Mutating a minibinder against a Bacteroidota PIN domain nuclease

The target was a PIN domain nuclease from Bacteroidota, possibly one domain of the full protein.

Target sequence: MKDKIFIDSNVLIYLASEQDLKKKSIVTGLMDKHFTKIVISTQVLGELFTVLKRKTNLSSEEISQITIKYSDEFFVENIERQNFIKAIDLHLKYQFSYYDSLIIASALIANCKELYSEDMSHNQLIDKKLTIINPFRN

Starting binder sequence: QNDEEKIALYKFMLRILDTLRYILRRIYKAAERSNSPFVDPIERIFSPIMRELSPIDEELLKEIEKLR

Predicted starting complex, target first:
Amino acid sequence: MKDKIFIDSNVLIYLASEQDLKKKSIVTGLMDKHFTKIVISTQVLGELFTVLKRKTNLSSEEISQITIKYSDEFFVENIERQNFIKAIDLHLKYQFSYYDSLIIASALIANCKELYSEDMSHNQLIDKKLTIINPFRN
Amino acid sequence: QNDEEKIALYKFMLRILDTLRYILRRIYKAAERSNSPFVDPIERIFSPIMRELSPIDEELLKEIEKLR
Repeated sequence: MKDKIFIDSNVLIYLASEQDLKKKSIVTGLMDKHFTKIVISTQVLGELFTVLKRKTNLSSEEISQITIKYSDEFFVENIERQNFIKAIDLHLKYQFSYYDSLIIASALIANCKELYSEDMSHNQLIDKKLTIINPFRN
Repeated sequence: QNDEEKIALYKFMLRILDTLRYILRRIYKAAERSNSPFVDPIERIFSPIMRELSPIDEELLKEIEKLR
């Protein structure tokens, strides 16, 4: 079985928009390669909605259709009390911001081996279980 | 030839590929959630198909970029 991957909103945005077609191609290939094992969270969906609203001329209805489609297509980790508690532990241990810690916590709780994010430290290993990867480096 | 028409055609082809991805992912997700005995056969059949899609997207996106 292939290992699960977690996709952060700052990577998912390139799939959802046409502002950078080279990055869109990279993310498409990554997600095709990991076809059965793509995880996002309700936090990722909310952040994607907000970023699309800010960066595009799409209507709220159009953005809702995009985000709901992804929620149907990918595995979605719900943000629960255990996610919050784990995020606090990670924040204290690694000094990520709270919201970045919540992304990492959700990836760990969903048993992902890789977290794809543009804005976090590339190749950092978290708790000997999760590797943070920037898909646009190297 | 009208570049806008070519771009529209290539975007339509990209939408078809995305629809295929959506359908295949939804089938797998439904099997996984129901603990279906078909989860492994579905993955085995669909994964090779998925891996062949992105080169097509790459070429279509390159063609769109040339015309924009």

All structures and effects on binding were computational predictions, and none was measured.

Once R21N/L61V was made in the starting binder, the predicted interaction with the target was undermined. Binder R21, on helix 1, had formed a salt bridge with target D32, which the shorter, neutral asparagine hardly reached. On helix 2, V61 kept target L21 but exchanged target K24 and S25 for K22. Either shortening could have been responsible, and the starting design remained the parent.

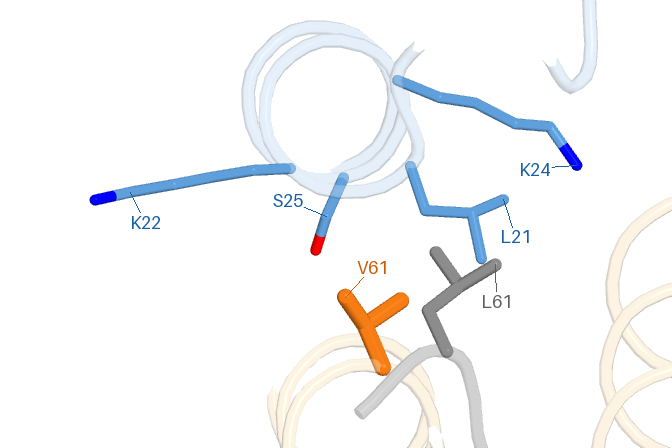
L61V beside target L21, K22, K24 and S25, with the old side chain gray, the new one orange and target residues blue. The close-ups each come from a single predicted structure, whose polar contacts are dashed; the text goes by what most predictions agree on, which may be fewer bonds.

The predicted affinity for S47L/E58D was essentially unaltered. Both positions lay on helix 2, at the margin of the interface. L47 only grazed target F35, as the serine had, so its larger hydrophobic surface found little to cover. D58 gained a hydrogen bond to target S25 without evident benefit, and neither mutation was kept.

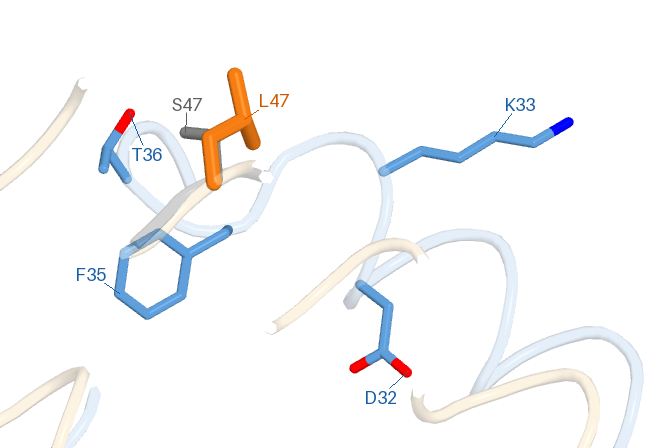
S47L with target D32, K33, F35 and T36.

For L24F/L53I/S54P, the computed call was weaker binding than the parent. F24 on helix 1 still lay against target F35, while I53 on helix 2 lost a faint contact with target D32. P54 rested on target D32 but gave up the serine's backbone hydrogen bond to it and its contact with target T28. Proline has no backbone NH and can distort a helix, which made it a plausible cause.

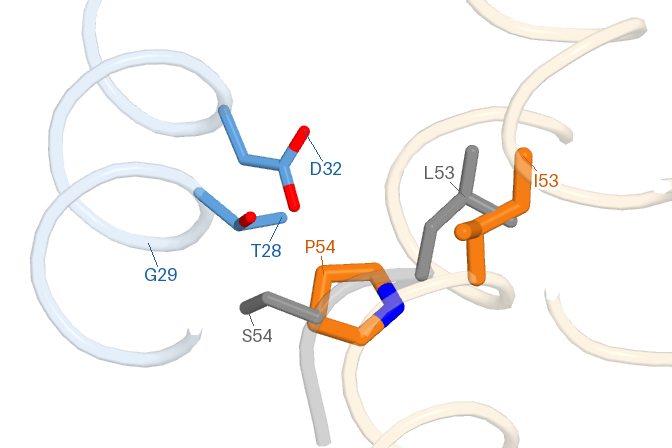
S54P and L53I with target T28, G29 and D32.

With R25E/E43K/E58V in place, the modelled interaction was severely undermined. Binder R25 on helix 1 had formed salt bridges with target D32 and E73 and a hydrogen bond to the backbone of target M31. Glutamate lost these and brought negative charge to an acidic patch, probably a costly exchange. On helix 2, K43 lost the hydrogen bond to target T36, and V58 stayed peripheral.

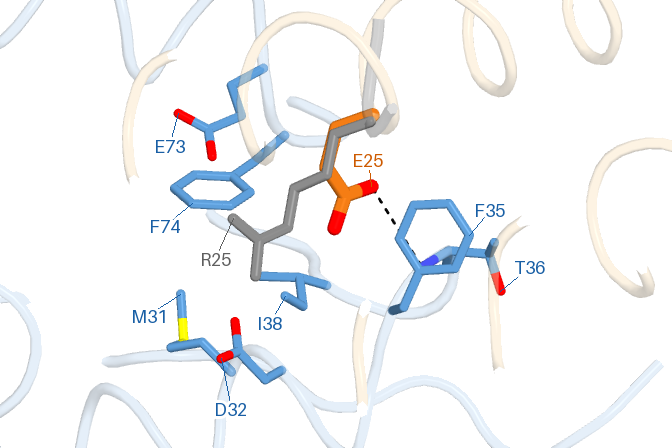
R25E with target M31, D32, F35, T36, I38, E73 and F74.

Predicted affinity for M13I/R33E/F46L was improved, and this mutant became the parent. On helix 1, I13 made no lasting target contact and E33 only brushed target F75. L46 on helix 2 sat against target F35, as the phenylalanine had. Elsewhere, binder Y22 gained packing and a hydrogen bond with target D72, binder R26 reached target E73, and binder L24 left target F35. Helix 1 may have settled differently, but contacts at the mutated sites did not explain the gain.

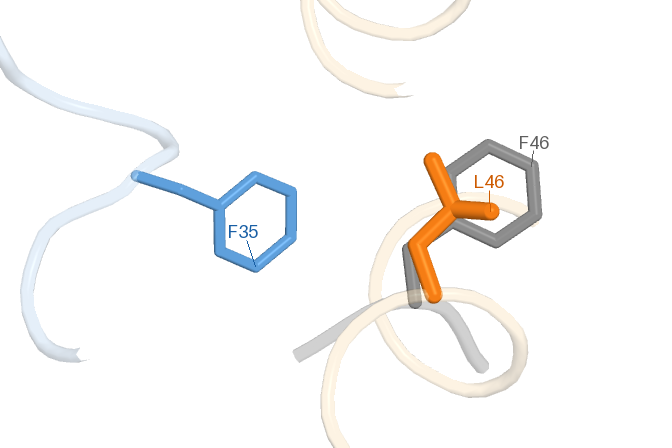
F46L with target F35.

The call for R25Y/K29V/S47M was much weaker predicted binding than the new parent. Y25 retained packing on target F35, E73 and F74 but none of the arginine's polar bonds. One turn along helix 1, K29 had donated hydrogen bonds to the backbone of target S71, D72 and F74, whereas the short, nonpolar valine made no stable contact. New packing between M47 and target F35 did not compensate.

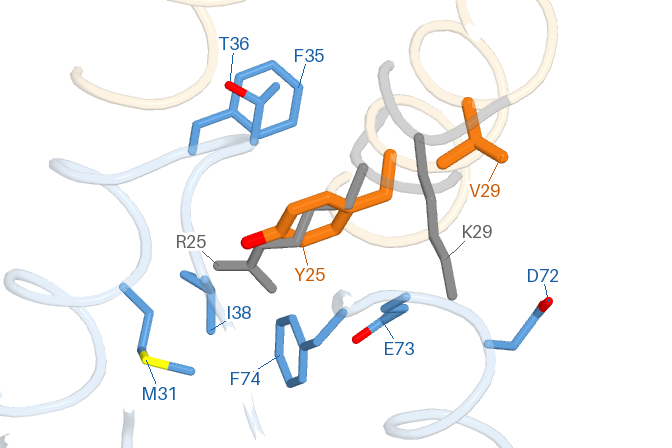
R25Y and K29V with target M31, F35, T36, I38, D72, E73 and F74.

Once E43D/E58I/L61I was introduced on helix 2, the predicted interaction weakened. The parent's E43 had formed a salt bridge with target K2, but aspartate, a methylene shorter, kept only target T36. I61 lost target K24, and I58 remained marginal. Binder Y22 also came away from target D72, so the cost may have been spread over several sites.

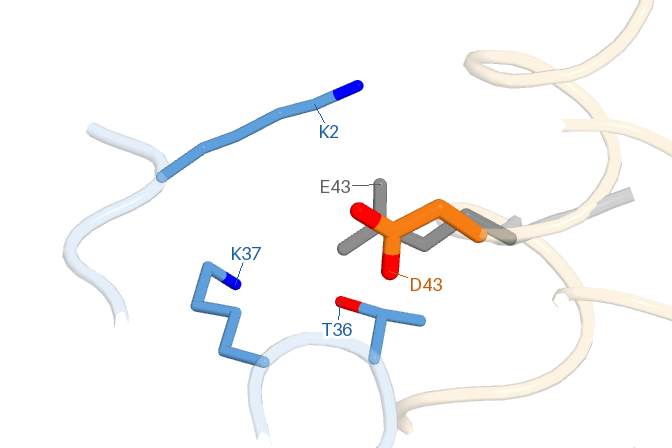
E43D with target K2, T36 and K37.

Expected affinity for D18L/R21W was badly compromised. The mutant could not be placed reliably on the target, so its contacts were unknown. In the parent's helix 1, D18 had only skimmed target K69, while R21 had paired with target D32. Replacing that arginine with a bulky, uncharged ring seemed the likelier cause.

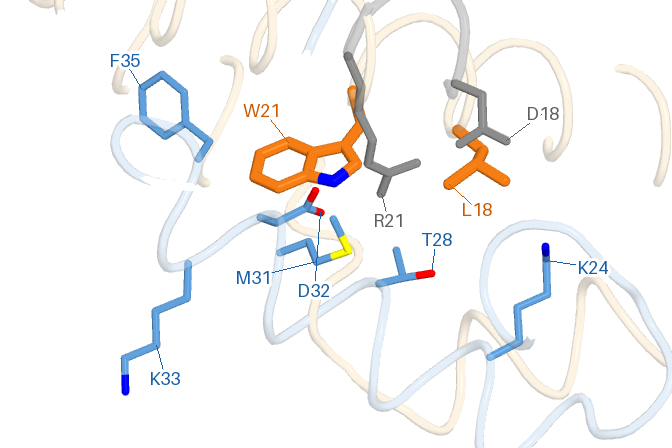
R21W and D18L, laid onto the parent's pose, with target K24, T28, M31, D32, K33 and F35.

For R21Q/R25K/E58D, binding was computed to be far weaker than in the parent. Q21 scarcely reached target D32. K25 kept the salt bridge to target E73 but lost the bonds to target D32 and the M31 backbone, so neither position now offered that aspartate a charged partner. Lysine apparently could not span the site as the broad guanidinium group had. D58 again bonded to target S25.

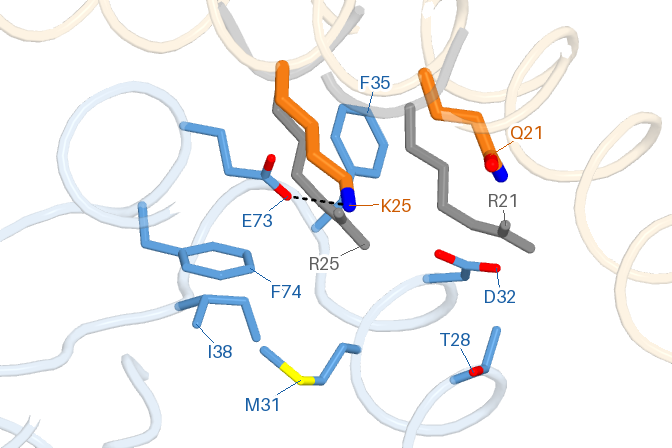
R25K and R21Q with target T28, M31, D32, F35, I38, E73 and F74.

After E65R/R68K, the modelled interaction was undermined. R65, late in helix 2, gained packing on target L21. The binder's terminal R68 had lain on that same leucine and hydrogen-bonded to the backbone of target E18, and lysine held neither contact. This suggested that arginine's reach and shape mattered here beyond its charge.

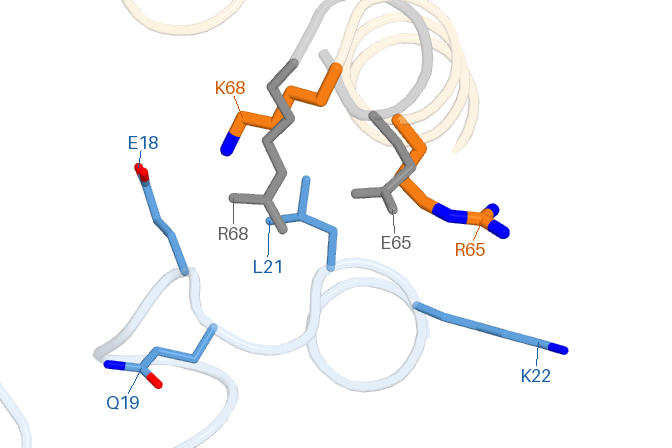
E65R and R68K with target E18, Q19, L21 and K22.

Predicted affinity for R21Q/K29M/R68V fell sharply. Q21 made a hydrogen bond to target D32 in place of the salt bridge. M29 still lay on target F75 but, lacking an amino group, could not bond to the target backbone as lysine had. V68 lost hold of target E18 and L21. A new salt bridge from binder D18 to target K69 did not offset these losses.

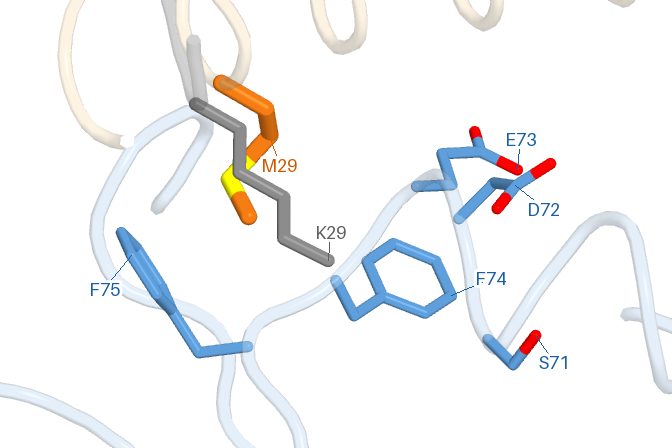
K29M with target S71, D72, E73, F74 and F75.

The computed call on K29Q/R68N was weakened binding relative to the parent. Q29 touched target F75 and bonded to the backbone of target E73, replacing lysine's bonds to target S71, D72 and F74. A neutral amide probably suited that cluster of carbonyls less well than a charged amine. N68 also disengaged from the target, so the two effects could not be separated.

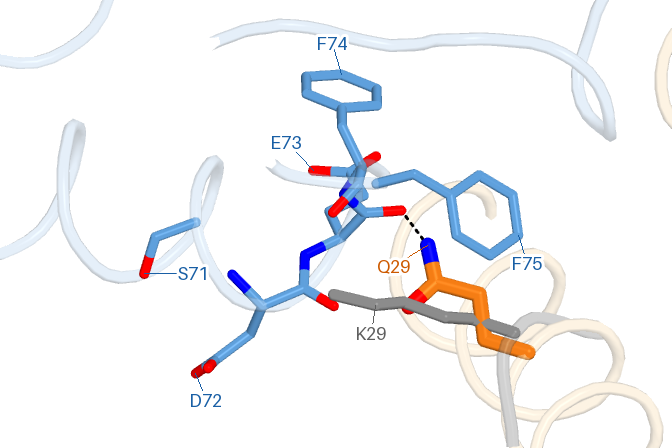
K29Q with target S71, D72, E73, F74 and F75.

Once R25N/Y28F/E65Q was made, the predicted interaction was roughly preserved, and the parent was retained. N25 touched target F35 and E73 but lacked the arginine's salt bridges. F28 on helix 1 kept the tyrosine's contacts with target T36 and F75. New packing of Q65 on target L21 and binder L24 on target F35 may have compensated, although the contacts did not fully explain the tolerance. In this combination, R25 was dispensable.

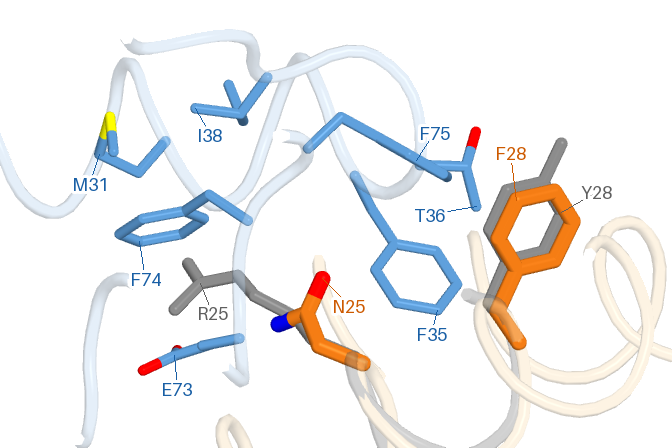
R25N and Y28F with target M31, F35, T36, I38, E73, F74 and F75.

Modelled affinity for R21N/L46W/D57H was heavily compromised. N21 touched target F35 and hydrogen-bonded to target D32, but the salt bridge was gone. Despite its size, W46 lost the leucine's contact with target F35. H57 on helix 2 kept target T28 and added a hydrogen bond to target D32, while binder Y22 and R26 lost their respective contacts with target D72 and E73.

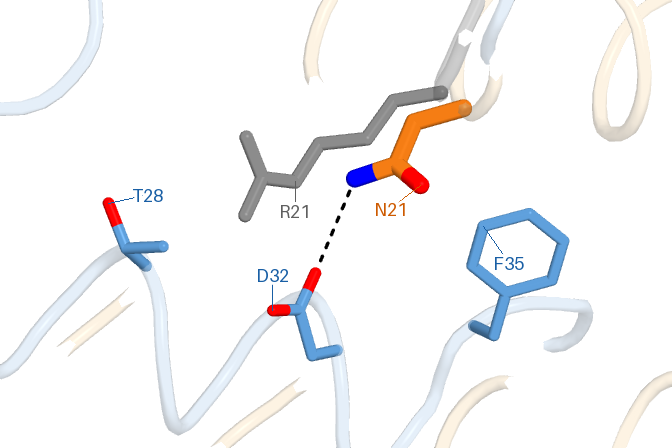
R21N with target T28, D32 and F35.

For K11R/E32D/E58Q, predicted binding was about unchanged from the parent, and the mutant was not carried forward. On helix 1, R11 kept the lysine's salt bridge to target E18, and the binder's new D32 still lay against target F75. Q58 only grazed target S25. These conservative exchanges largely reproduced the old contacts, though binder Y22 lost its hydrogen bond to target D72.

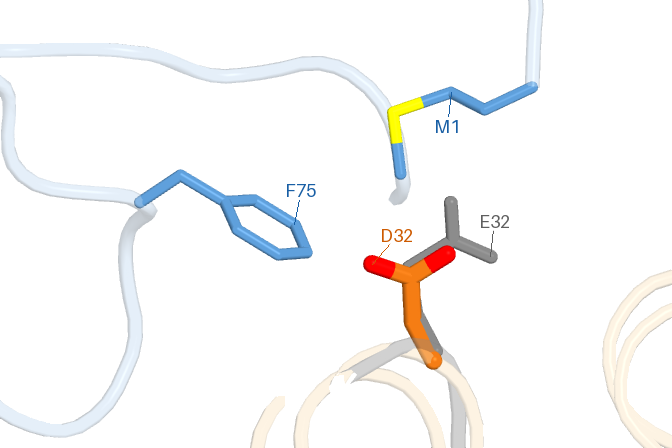
E32D with target M1 and F75.

With K29L/E33Q/L61I, the computed interaction was undermined. L29 preserved the packing on target F74 and F75 without lysine's hydrogen bonds, suggesting that hydrophobic contact alone was insufficient there. Q33 stayed marginal, and I61 again lost target K24. Binder R25 also lost target M31 and F35, so position 29 was not the only candidate cause.

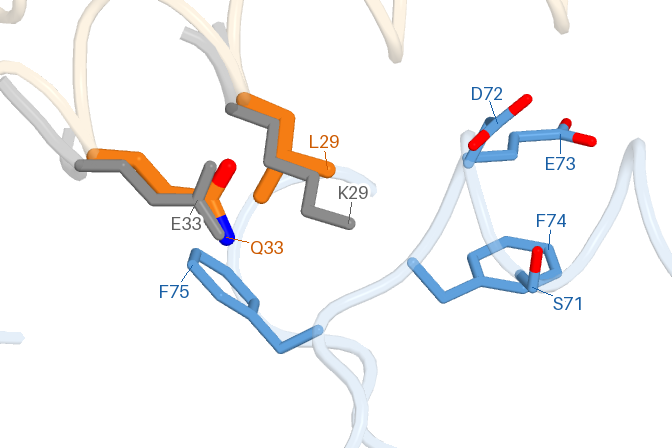
K29L and E33Q with target S71, D72, E73, F74 and F75.

Predicted affinity for K11R/D57T was improved, and both mutations passed into the parent. R11 maintained the salt bridge with target E18. Binder D57 had packed on target T28 with its negative charge close to target D32, and threonine kept the packing without the charge. Nearby, binder S54 left target T28 and bonded to target D32 through its side chain instead of its backbone. Relief of repulsion was the likelier explanation, since K11R had appeared in a neutral mutant, but D57T was not tested alone.

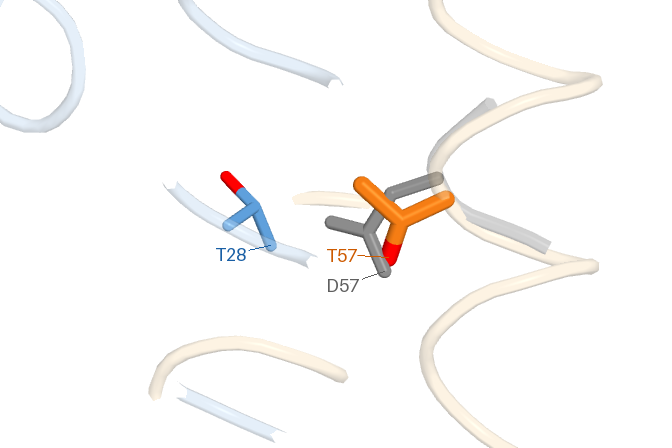
D57T with target T28.

The call for E32D/E58D was no clear change in predicted binding, and the parent stood. The shorter acid at binder position 32 kept target F75 but lost its packing and backbone hydrogen bond with target M1. D58 once more bonded to target S25, and binder L61 regained target L21. These changes either balanced or mattered little.

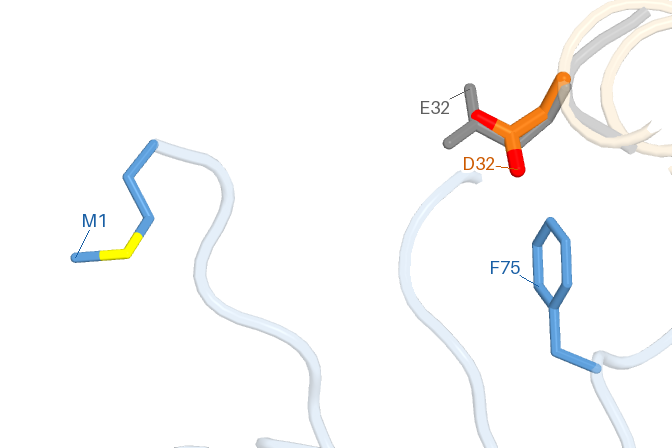
E32D with target M1 and F75.

The best design overall carried K11R/M13I/R33E/F46L/D57T. It was predicted to bind far better than the starting design, and its interface was modelled with confidence.

Final binder sequence: QNDEEKIALYRFILRILDTLRYILRRIYKAAEESNSPFVDPIERILSPIMRELSPITEELLKEIEKLR

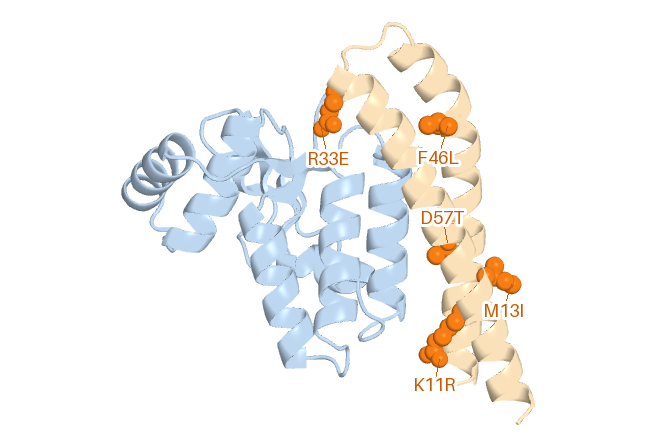
The whole final complex, with the target pale blue, the binder pale orange and side chains that differ from the start as orange spheres.

The predictions favored a binder that presented long, positively charged side chains from helix 1 to the target's acids and exposed backbone carbonyls. The clearest cases were R21, paired with target D32, and K29, bonded to the backbone of target S71, D72 and F74. Every mutant that replaced either fared worse, although each carried other mutations too. R25, between target D32 and E73, was a less certain requirement: mutants with glutamate, tyrosine or lysine there fared far worse, but one with asparagine held level.

Around these charges, the favored design covered target F35 with L46 and M50, target T36 and F75 with an aromatic ring at position 28, and target D72 and E73 with Y22 and R26. It placed a small, neutral threonine at position 57 against target T28 and a basic residue at position 11 beside target E18. It also kept L61 against target K24 and S25 and R68 against target E18 and L21, and all mutants that altered those two positions lost ground.

The predictions argued against an acid at binder position 25 or 57 near target D32, uncharged replacements for R21 or K29, and β-branched residues at position 61. Proline at 54 and tryptophan at 46 were also suspect, each on the evidence of one combined mutant. Extra contacts at the margin, such as the hydrogen bond from binder D58 to target S25, brought no evident gain in predicted binding.